# Mutating a nanobody against a LytTR family regulator

The starting design was a nanobody modelled against a LytTR family transcriptional regulator from Bacteroidota. None of these binders was made or assayed, so all structures and binding effects are predictions.

Target sequence: MEESPNNTLKPIVLKTSVGFIFYDYIEVIMCCADGNNTIVFTTLKESSVKILHRISYIEKKYQNEKFLRCHKSYMINLVYLEKLLVKTHQAQLKGGYTVPLSNDCWRKLRNLTETSI

Starting nanobody: QVQLVESGGGSVQAGGSLRLSCAASGNASSLKSMGWFRQGPGKEREGVASIRTSGGLTYYTDSVKGRFTISQDNAKNTIYLQMNSLKPEDTAMYFCAGTTDSAPNLRRPSEADYWGRGTQVTVSS

The two are predicted to dock like this:
């Protein structure tokens, strides 16, 4: 079995004020809308970065089963989902973040945690 | 400029509760995030909890998750830290911090633009 050279760019490419930044899917914890921009929260040393795209643009470009637009202002990576907080309808993420959920998203996530039909 | 003033510190037995307050004055509306740091004896200052002033996104360090709750009253430019189930390890000087930069989440001291003078919290065993 041949190994390809490991020089492929990371698949997520986002515009910053000084250029472009590259992330693997697993490096992105969540995104937060900031006017016409987005704050991207990461597992890396630079734990948050301002991105010159609307959150809706990032959501559409990187549609995938694990990214969930959970609120008008937030999109989360479900890989980092740690707890659903029943009383407050919030998601607690690995990395220390607590994110409010829209009612529709709350119901969707609760249904996924139940095996019932 | 922004001034931050903490209150609510004190002494409590292990298992007890305290509520800290931090009022921002001056150009307080410029703050994008506010939060709490603490510095225990012989230790470096560490981030405890933060909240974005718009949207309510919160952050907590692992050692306080489930025990501490950060909240805000935007009408008063004030944040609160409800500290429950306190442990002797929580003993520290607690500092309010704020930043005008939308990117930081106030996890490291270098991310803060403004600091309060601190309020002492002492938890006896």
């Amino acid at each position: 079995m041949e190994e390809s050279p490991n020089n492929t760019l990371k698949p997520i490419v986002l515009k910053t004020s000084v250029g472009f930044i590259f992330y693997d899917y697993i490096e992105v914890i969540m995104c937060c809308a900031d006017g016409n921009n987005t704050i991207v929260f990461t597992t890396l040393k630079e734990s948050s970065v301002k991105i010159l795209h609307r959150i809706s643009y990032i959501e559409k470009k990187y549609q995938n089963e694990k990214f969930l637009r959970c609120h008008k202002s937030y999109m989360i990576n479900l890989v980092y989902l740690e707890k659903l907080l029943v009383k407050t309808h919030q998601a607690q993420l690995k990395g220390g973040y607590t994110v409010p959920l829209s009612n529709d998203c709350w119901r969707k996530l609760r249904n996924l945690t139940e095996t019932s039909i | 400029q922004v001034q931050l003033v903490e209150s609510g510190g004190g002494s409590v037995q292990a298992g007890g509760s305290l509520r800290l307050s931090c009022a921002a004055s001056g150009n307080a509306s410029s703050l994008k995030s506010m939060g709490w740091f603490r510095q225990g004896p012989g230790k470096e200052r560490e981030g405890v909890a933060s909240i974005r002033t718009s949207g309510g996104l919160t952050y907590y360090t692992d050692s306080v998750k489930g025990r501490f709750t950060i909240s805000q009253d935007n009408a008063k430019n004030t944040i609160y830290l409800q500290m429950n189930s306190l442990k002797p390890e929580d003993t520290a000087m607690y500092f309010c911090a704020g930043t005008t930069d939308s990117a930081p989440n106030l996890r490291r001291p270098s991310e803060a633009d403004y600091w309060g003078r601190g309020t002492q919290v002492t938890v006896s065993s």

Numbering is sequential along each chain and follows no antibody scheme. The nanobody's CDR2 loop lay along a target strand, with Thr58 and framework Tyr60 pairing backbone to backbone with target Thr98 and Gly96. Binder Leu57 rested on a hydrophobic patch, and framework Lys65 formed a salt bridge with target Glu82. CDR3 reached target Asp34, Phe41, Ser48 and Tyr97. All mutations were in the nanobody.

1. The first variant changed leucine 57 to threonine. The leucine had packed against target Met30, Phe41 and Tyr74, with a backbone hydrogen bond to Tyr74. Predicted affinity fell sharply, and no reliable binding pose emerged. In this background, the smaller, more polar threonine probably gave up needed hydrophobic contact.

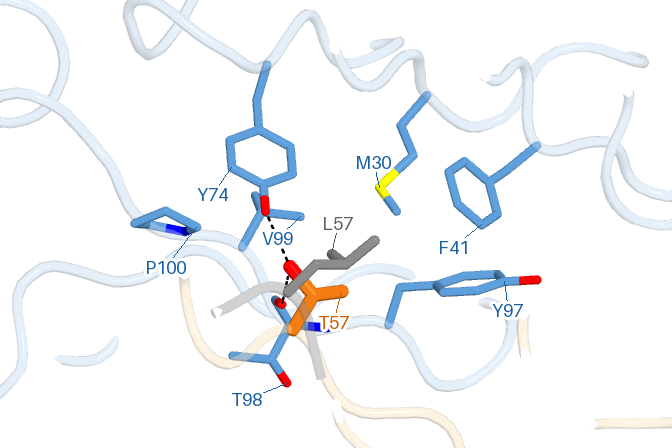
Leucine 57 (gray) to threonine (orange), with target residues including Met30, Phe41 and Tyr74 in blue. In every panel, a dashed line is a polar contact in that particular model; a bond that most other predictions lack is treated as absent in the text.

2. Next came glycine 55 to methionine, where the binder's backbone had hydrogen-bonded to target Tyr74. Predicted affinity fell. The pose was uncertain, but the loop may have needed glycine's small size or backbone freedom.

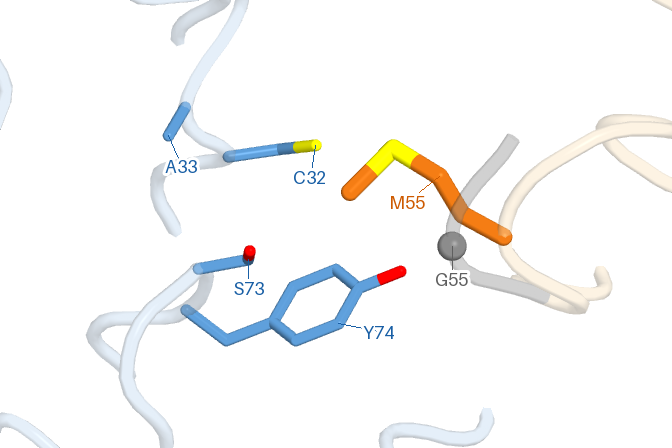
Glycine 55 to methionine, near target Cys32 and Tyr74.

3. This variant combined glycine 55 to alanine, leucine 57 to tyrosine and threonine 58 to glutamine. The original residues had contacted the target's Tyr74, hydrophobic patch and Thr98, respectively. A large fall in predicted affinity followed, with no dependable pose. Tyrosine may have crowded the patch, though its effect was not isolated.

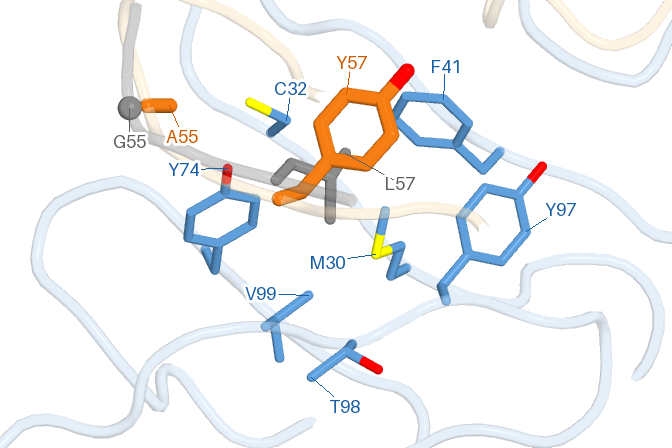
Leucine 57 to tyrosine and glycine 55 to alanine, near target Met30, Phe41 and Tyr74.

4. Mutating leucine 57 to glutamine again replaced the side chain on the target's hydrophobic patch. Predicted affinity dropped, and the binder could not be placed reliably. A polar amide was probably a poor substitute for leucine's hydrocarbon.

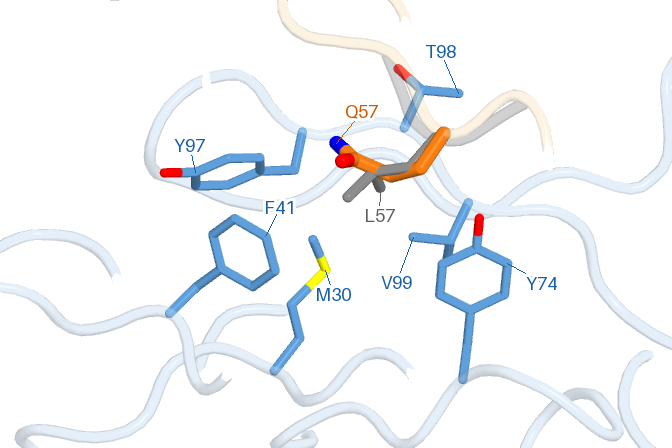
Leucine 57 to glutamine, with target Met30, Phe41 and Tyr74.

5. Threonine 58 to histidine altered the residue paired with target Thr98. Predicted affinity held about level, so the starting design remained the current lead. The pairing survived, and binder Ser102 gained a hydrogen bond to target Lys50. A contact made through the backbone plausibly left some freedom in the side chain.

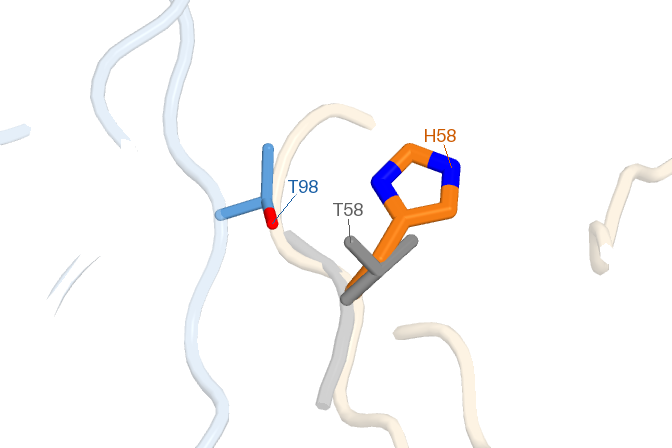
Threonine 58 to histidine, beside target Thr98.

6. Arginine 52 to isoleucine, leucine 57 to tyrosine and tyrosine 59 to methionine came together. On the target, the arginine had touched Cys32, the leucine the hydrophobic patch, and the tyrosine Gly96 and Tyr97. Predicted affinity fell steeply. With three packing residues changed and no trustworthy pose, the cause could not be assigned.

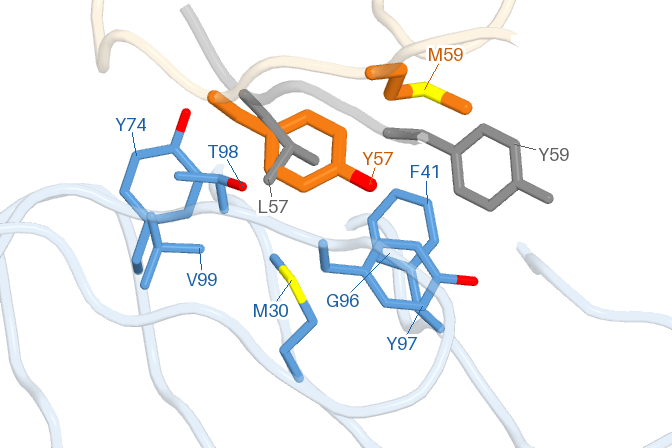
Leucine 57 to tyrosine and tyrosine 59 to methionine, with target Phe41, Tyr74 and Tyr97.

7. Glycine 56 to glutamine added a side chain where the binder had only grazed target Tyr74. Predicted affinity was essentially unchanged, and the mutation was not kept. The glutamine lay against target Pro100, while binder Gly55 lost its hydrogen bond to target Tyr74. Gain and loss may have cancelled.

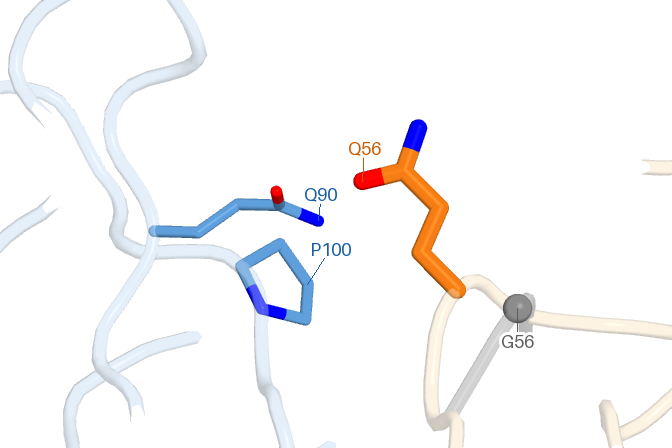
Glycine 56 to glutamine, with target Gln90 and Pro100.

8. In CDR3, arginine 107 to isoleucine replaced a residue that had brushed target Ser47 and Tyr97. Predicted affinity fell a long way, leaving no reliable pose. Such light contacts did not explain the loss; perhaps the loop depended on a long, charged side chain.

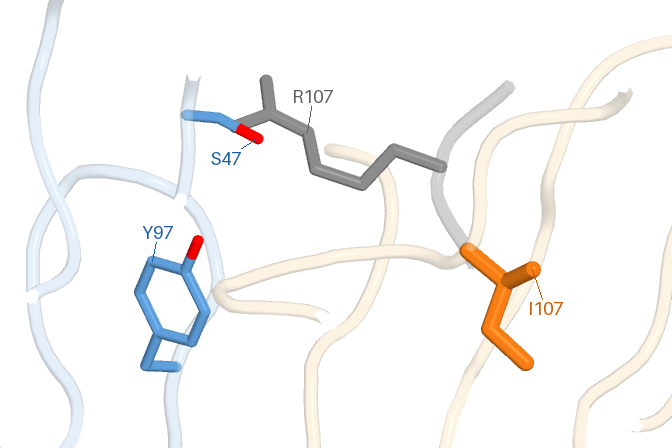
Arginine 107 to isoleucine, overlaid on the earlier pose, with target Ser47 and Tyr97.

9. Asparagine 105 to phenylalanine changed a residue that had rested on target Phe41 and hydrogen-bonded to target Tyr97. Predicted affinity rose sharply, and this variant became the current lead. The phenylalanine gave up the hydrogen bond and packed against both rings. Burying a nonpolar ring among aromatics was probably worth more than a polar bond for which water competes.

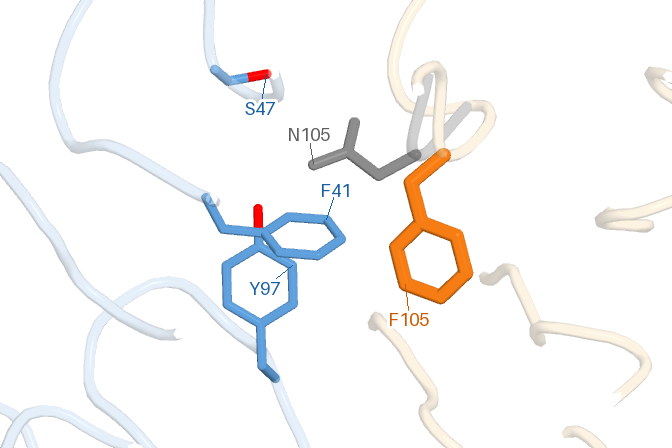
Asparagine 105 to phenylalanine, with target Phe41 and Tyr97.

10. With Phe105 carried forward, this variant added arginine 52 to phenylalanine, serine 54 to glycine and glutamate 111 to aspartate. The arginine had touched target Cys32, the serine had skimmed target Tyr74, and the glutamate had no persistent target contact. Predicted affinity fell. Binder Phe52 met target Cys32 and Phe41, and a backbone bond to target Tyr74 shifted from binder Gly55 to Gly56. Binder Ala103 traded its bond to target Ser48 for packing against Val49 and Lys50. These exchanges offered no clear explanation.

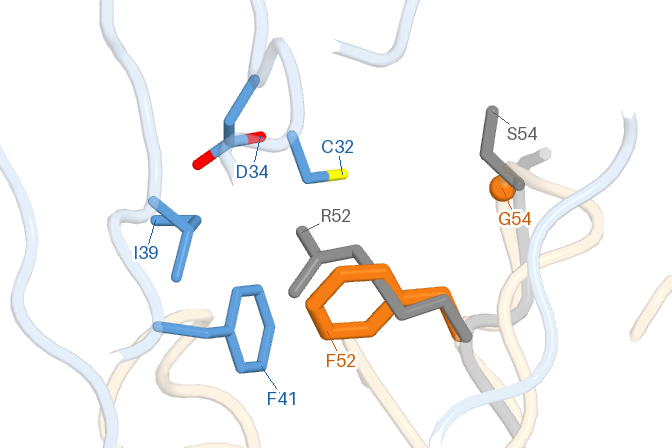
Arginine 52 to phenylalanine and serine 54 to glycine, near target Cys32 and Phe41.

11. Arginine 52 to phenylalanine was next combined with leucine 57 to threonine and arginine 107 to lysine. In the current lead, Arg52 touched target Cys32, Leu57 covered the hydrophobic patch and target Tyr97, and Arg107 hydrogen-bonded to that same tyrosine. Predicted affinity rose, and all three mutations entered the current lead. Phe52 packed against target Ile39 and Phe41, Thr57 kept the backbone bond to target Tyr74 and added a side-chain bond, and Lys107 preserved the bond to target Tyr97. Binder Pro104 settled against target Ile39, Ser48 and Val49, while binder Gly55, Ser102 and Ala103 lost hydrogen bonds. Threonine 57 alone had been costly in the starting design; here, binder Phe52 and Phe105 may have supplied enough packing to make leucine dispensable. No single mutation could be credited.

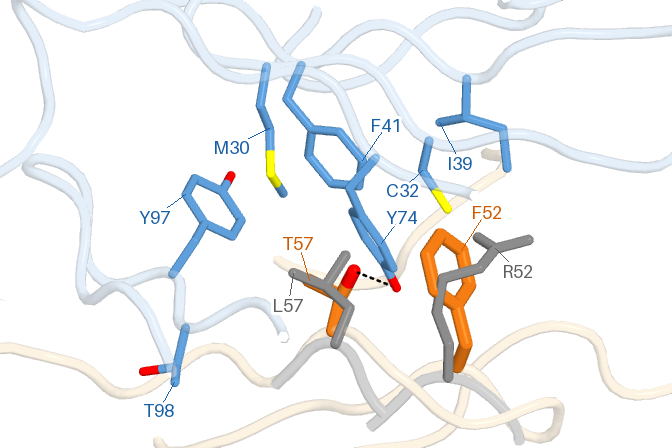
Leucine 57 to threonine and arginine 52 to phenylalanine, with target Ile39, Phe41 and Tyr74.

12. This variant introduced serine 54 to aspartate, proline 104 to isoleucine and phenylalanine 105 to leucine. The serine had no lasting target contact, whereas the proline had lain against target Ile39, Ser48, Val49 and Lys50. The phenylalanine had met target Phe41 and Tyr97, with a backbone bond to Ser48. Predicted affinity plunged, and the pose became uncertain. Losing proline's rigidity or the aromatic ring could have been responsible, as could the added charge.

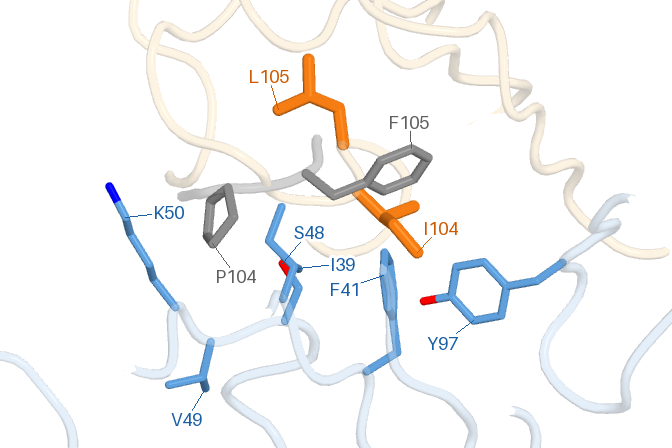
Proline 104 to isoleucine and phenylalanine 105 to leucine, overlaid on the earlier pose, with target Ile39, Phe41 and Tyr97.

13. Arginine 108 to glutamine replaced a side chain that had leaned on target Lys45 and hydrogen-bonded to its backbone. The fall in predicted affinity was large, with no dependable pose. Shorter and uncharged, glutamine probably could not maintain that contact.

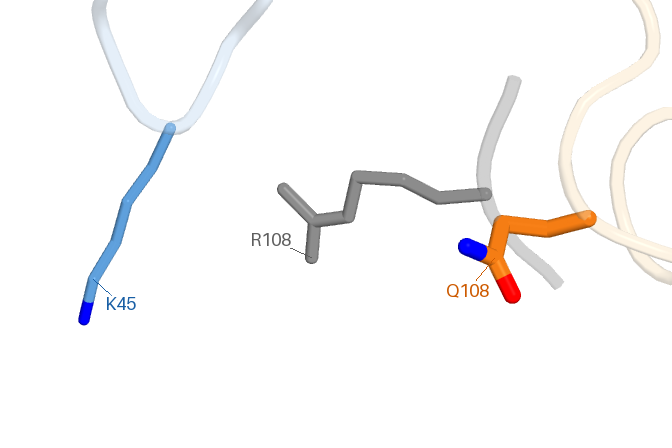
Arginine 108 to glutamine, beside target Lys45.

14. Glycine 56 to alanine, threonine 58 to aspartate and phenylalanine 105 to tyrosine were made together. On the target, the glycine had grazed Tyr74 and Thr98 through Pro100, the threonine had paired with Thr98, and the phenylalanine had engaged Phe41, Tyr97 and Ser48. Predicted affinity dropped steeply, and no reliable placement was found. A buried hydroxyl or aspartate's poor fit to strand geometry might have contributed, but neither was isolated.

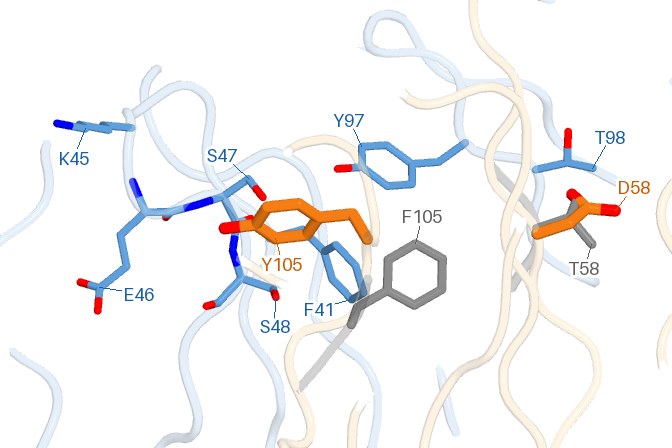
Phenylalanine 105 to tyrosine and threonine 58 to aspartate, overlaid on the earlier pose, with target Phe41, Tyr97 and Thr98.

15. Tyrosine 59 to histidine swapped the ring lying over target Gly96 and Tyr97. Predicted affinity fell heavily. The pose was unresolved, but the smaller, more polar ring probably covered that surface less well.

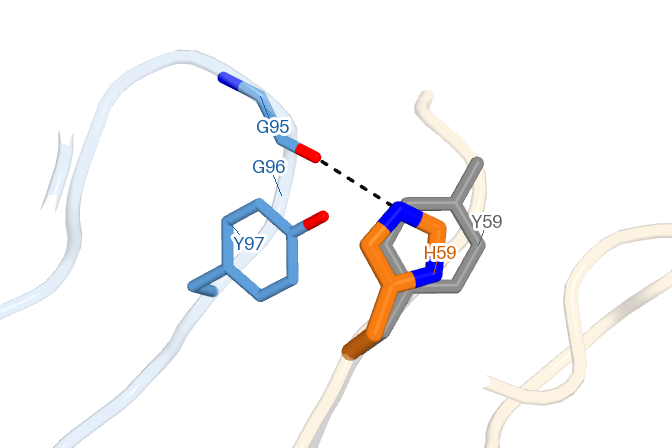
Tyrosine 59 to histidine, with target Gly95, Gly96 and Tyr97.

The best design overall was variant 11, with predicted affinity far above that of the start. It carried arginine 52 to phenylalanine, leucine 57 to threonine, asparagine 105 to phenylalanine and arginine 107 to lysine.

Final nanobody: QVQLVESGGGSVQAGGSLRLSCAASGNASSLKSMGWFRQGPGKEREGVASIFTSGGTTYYTDSVKGRFTISQDNAKNTIYLQMNSLKPEDTAMYFCAGTTDSAPFLKRPSEADYWGRGTQVTVSS

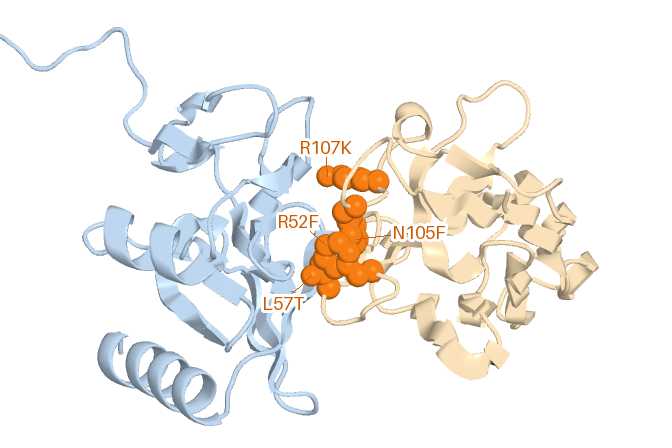
The final complex, with the target pale blue, the binder pale orange and side chains that differ from the start as orange spheres.

The predictions favored a binder that paired its backbone at positions 58 and 60 with target Thr98 and Gly96, and covered target Phe41 and Tyr97 with aromatic rings. Phenylalanine at binder position 105 had the clearest support, along with keeping tyrosine at 59. Binder Phe52 and Pro104 extended the packing to target Ile39, and binder Lys65 kept its salt bridge, though none was tested alone. Long, basic side chains suited CDR3: arginine or lysine at 107, and arginine at 108.

The predictions argued against bulk at binder position 55, histidine at 59, isoleucine at 107 and glutamine at 108. At 57 they favored leucine in the starting background, and accepted threonine only in a design with added aromatic packing nearby.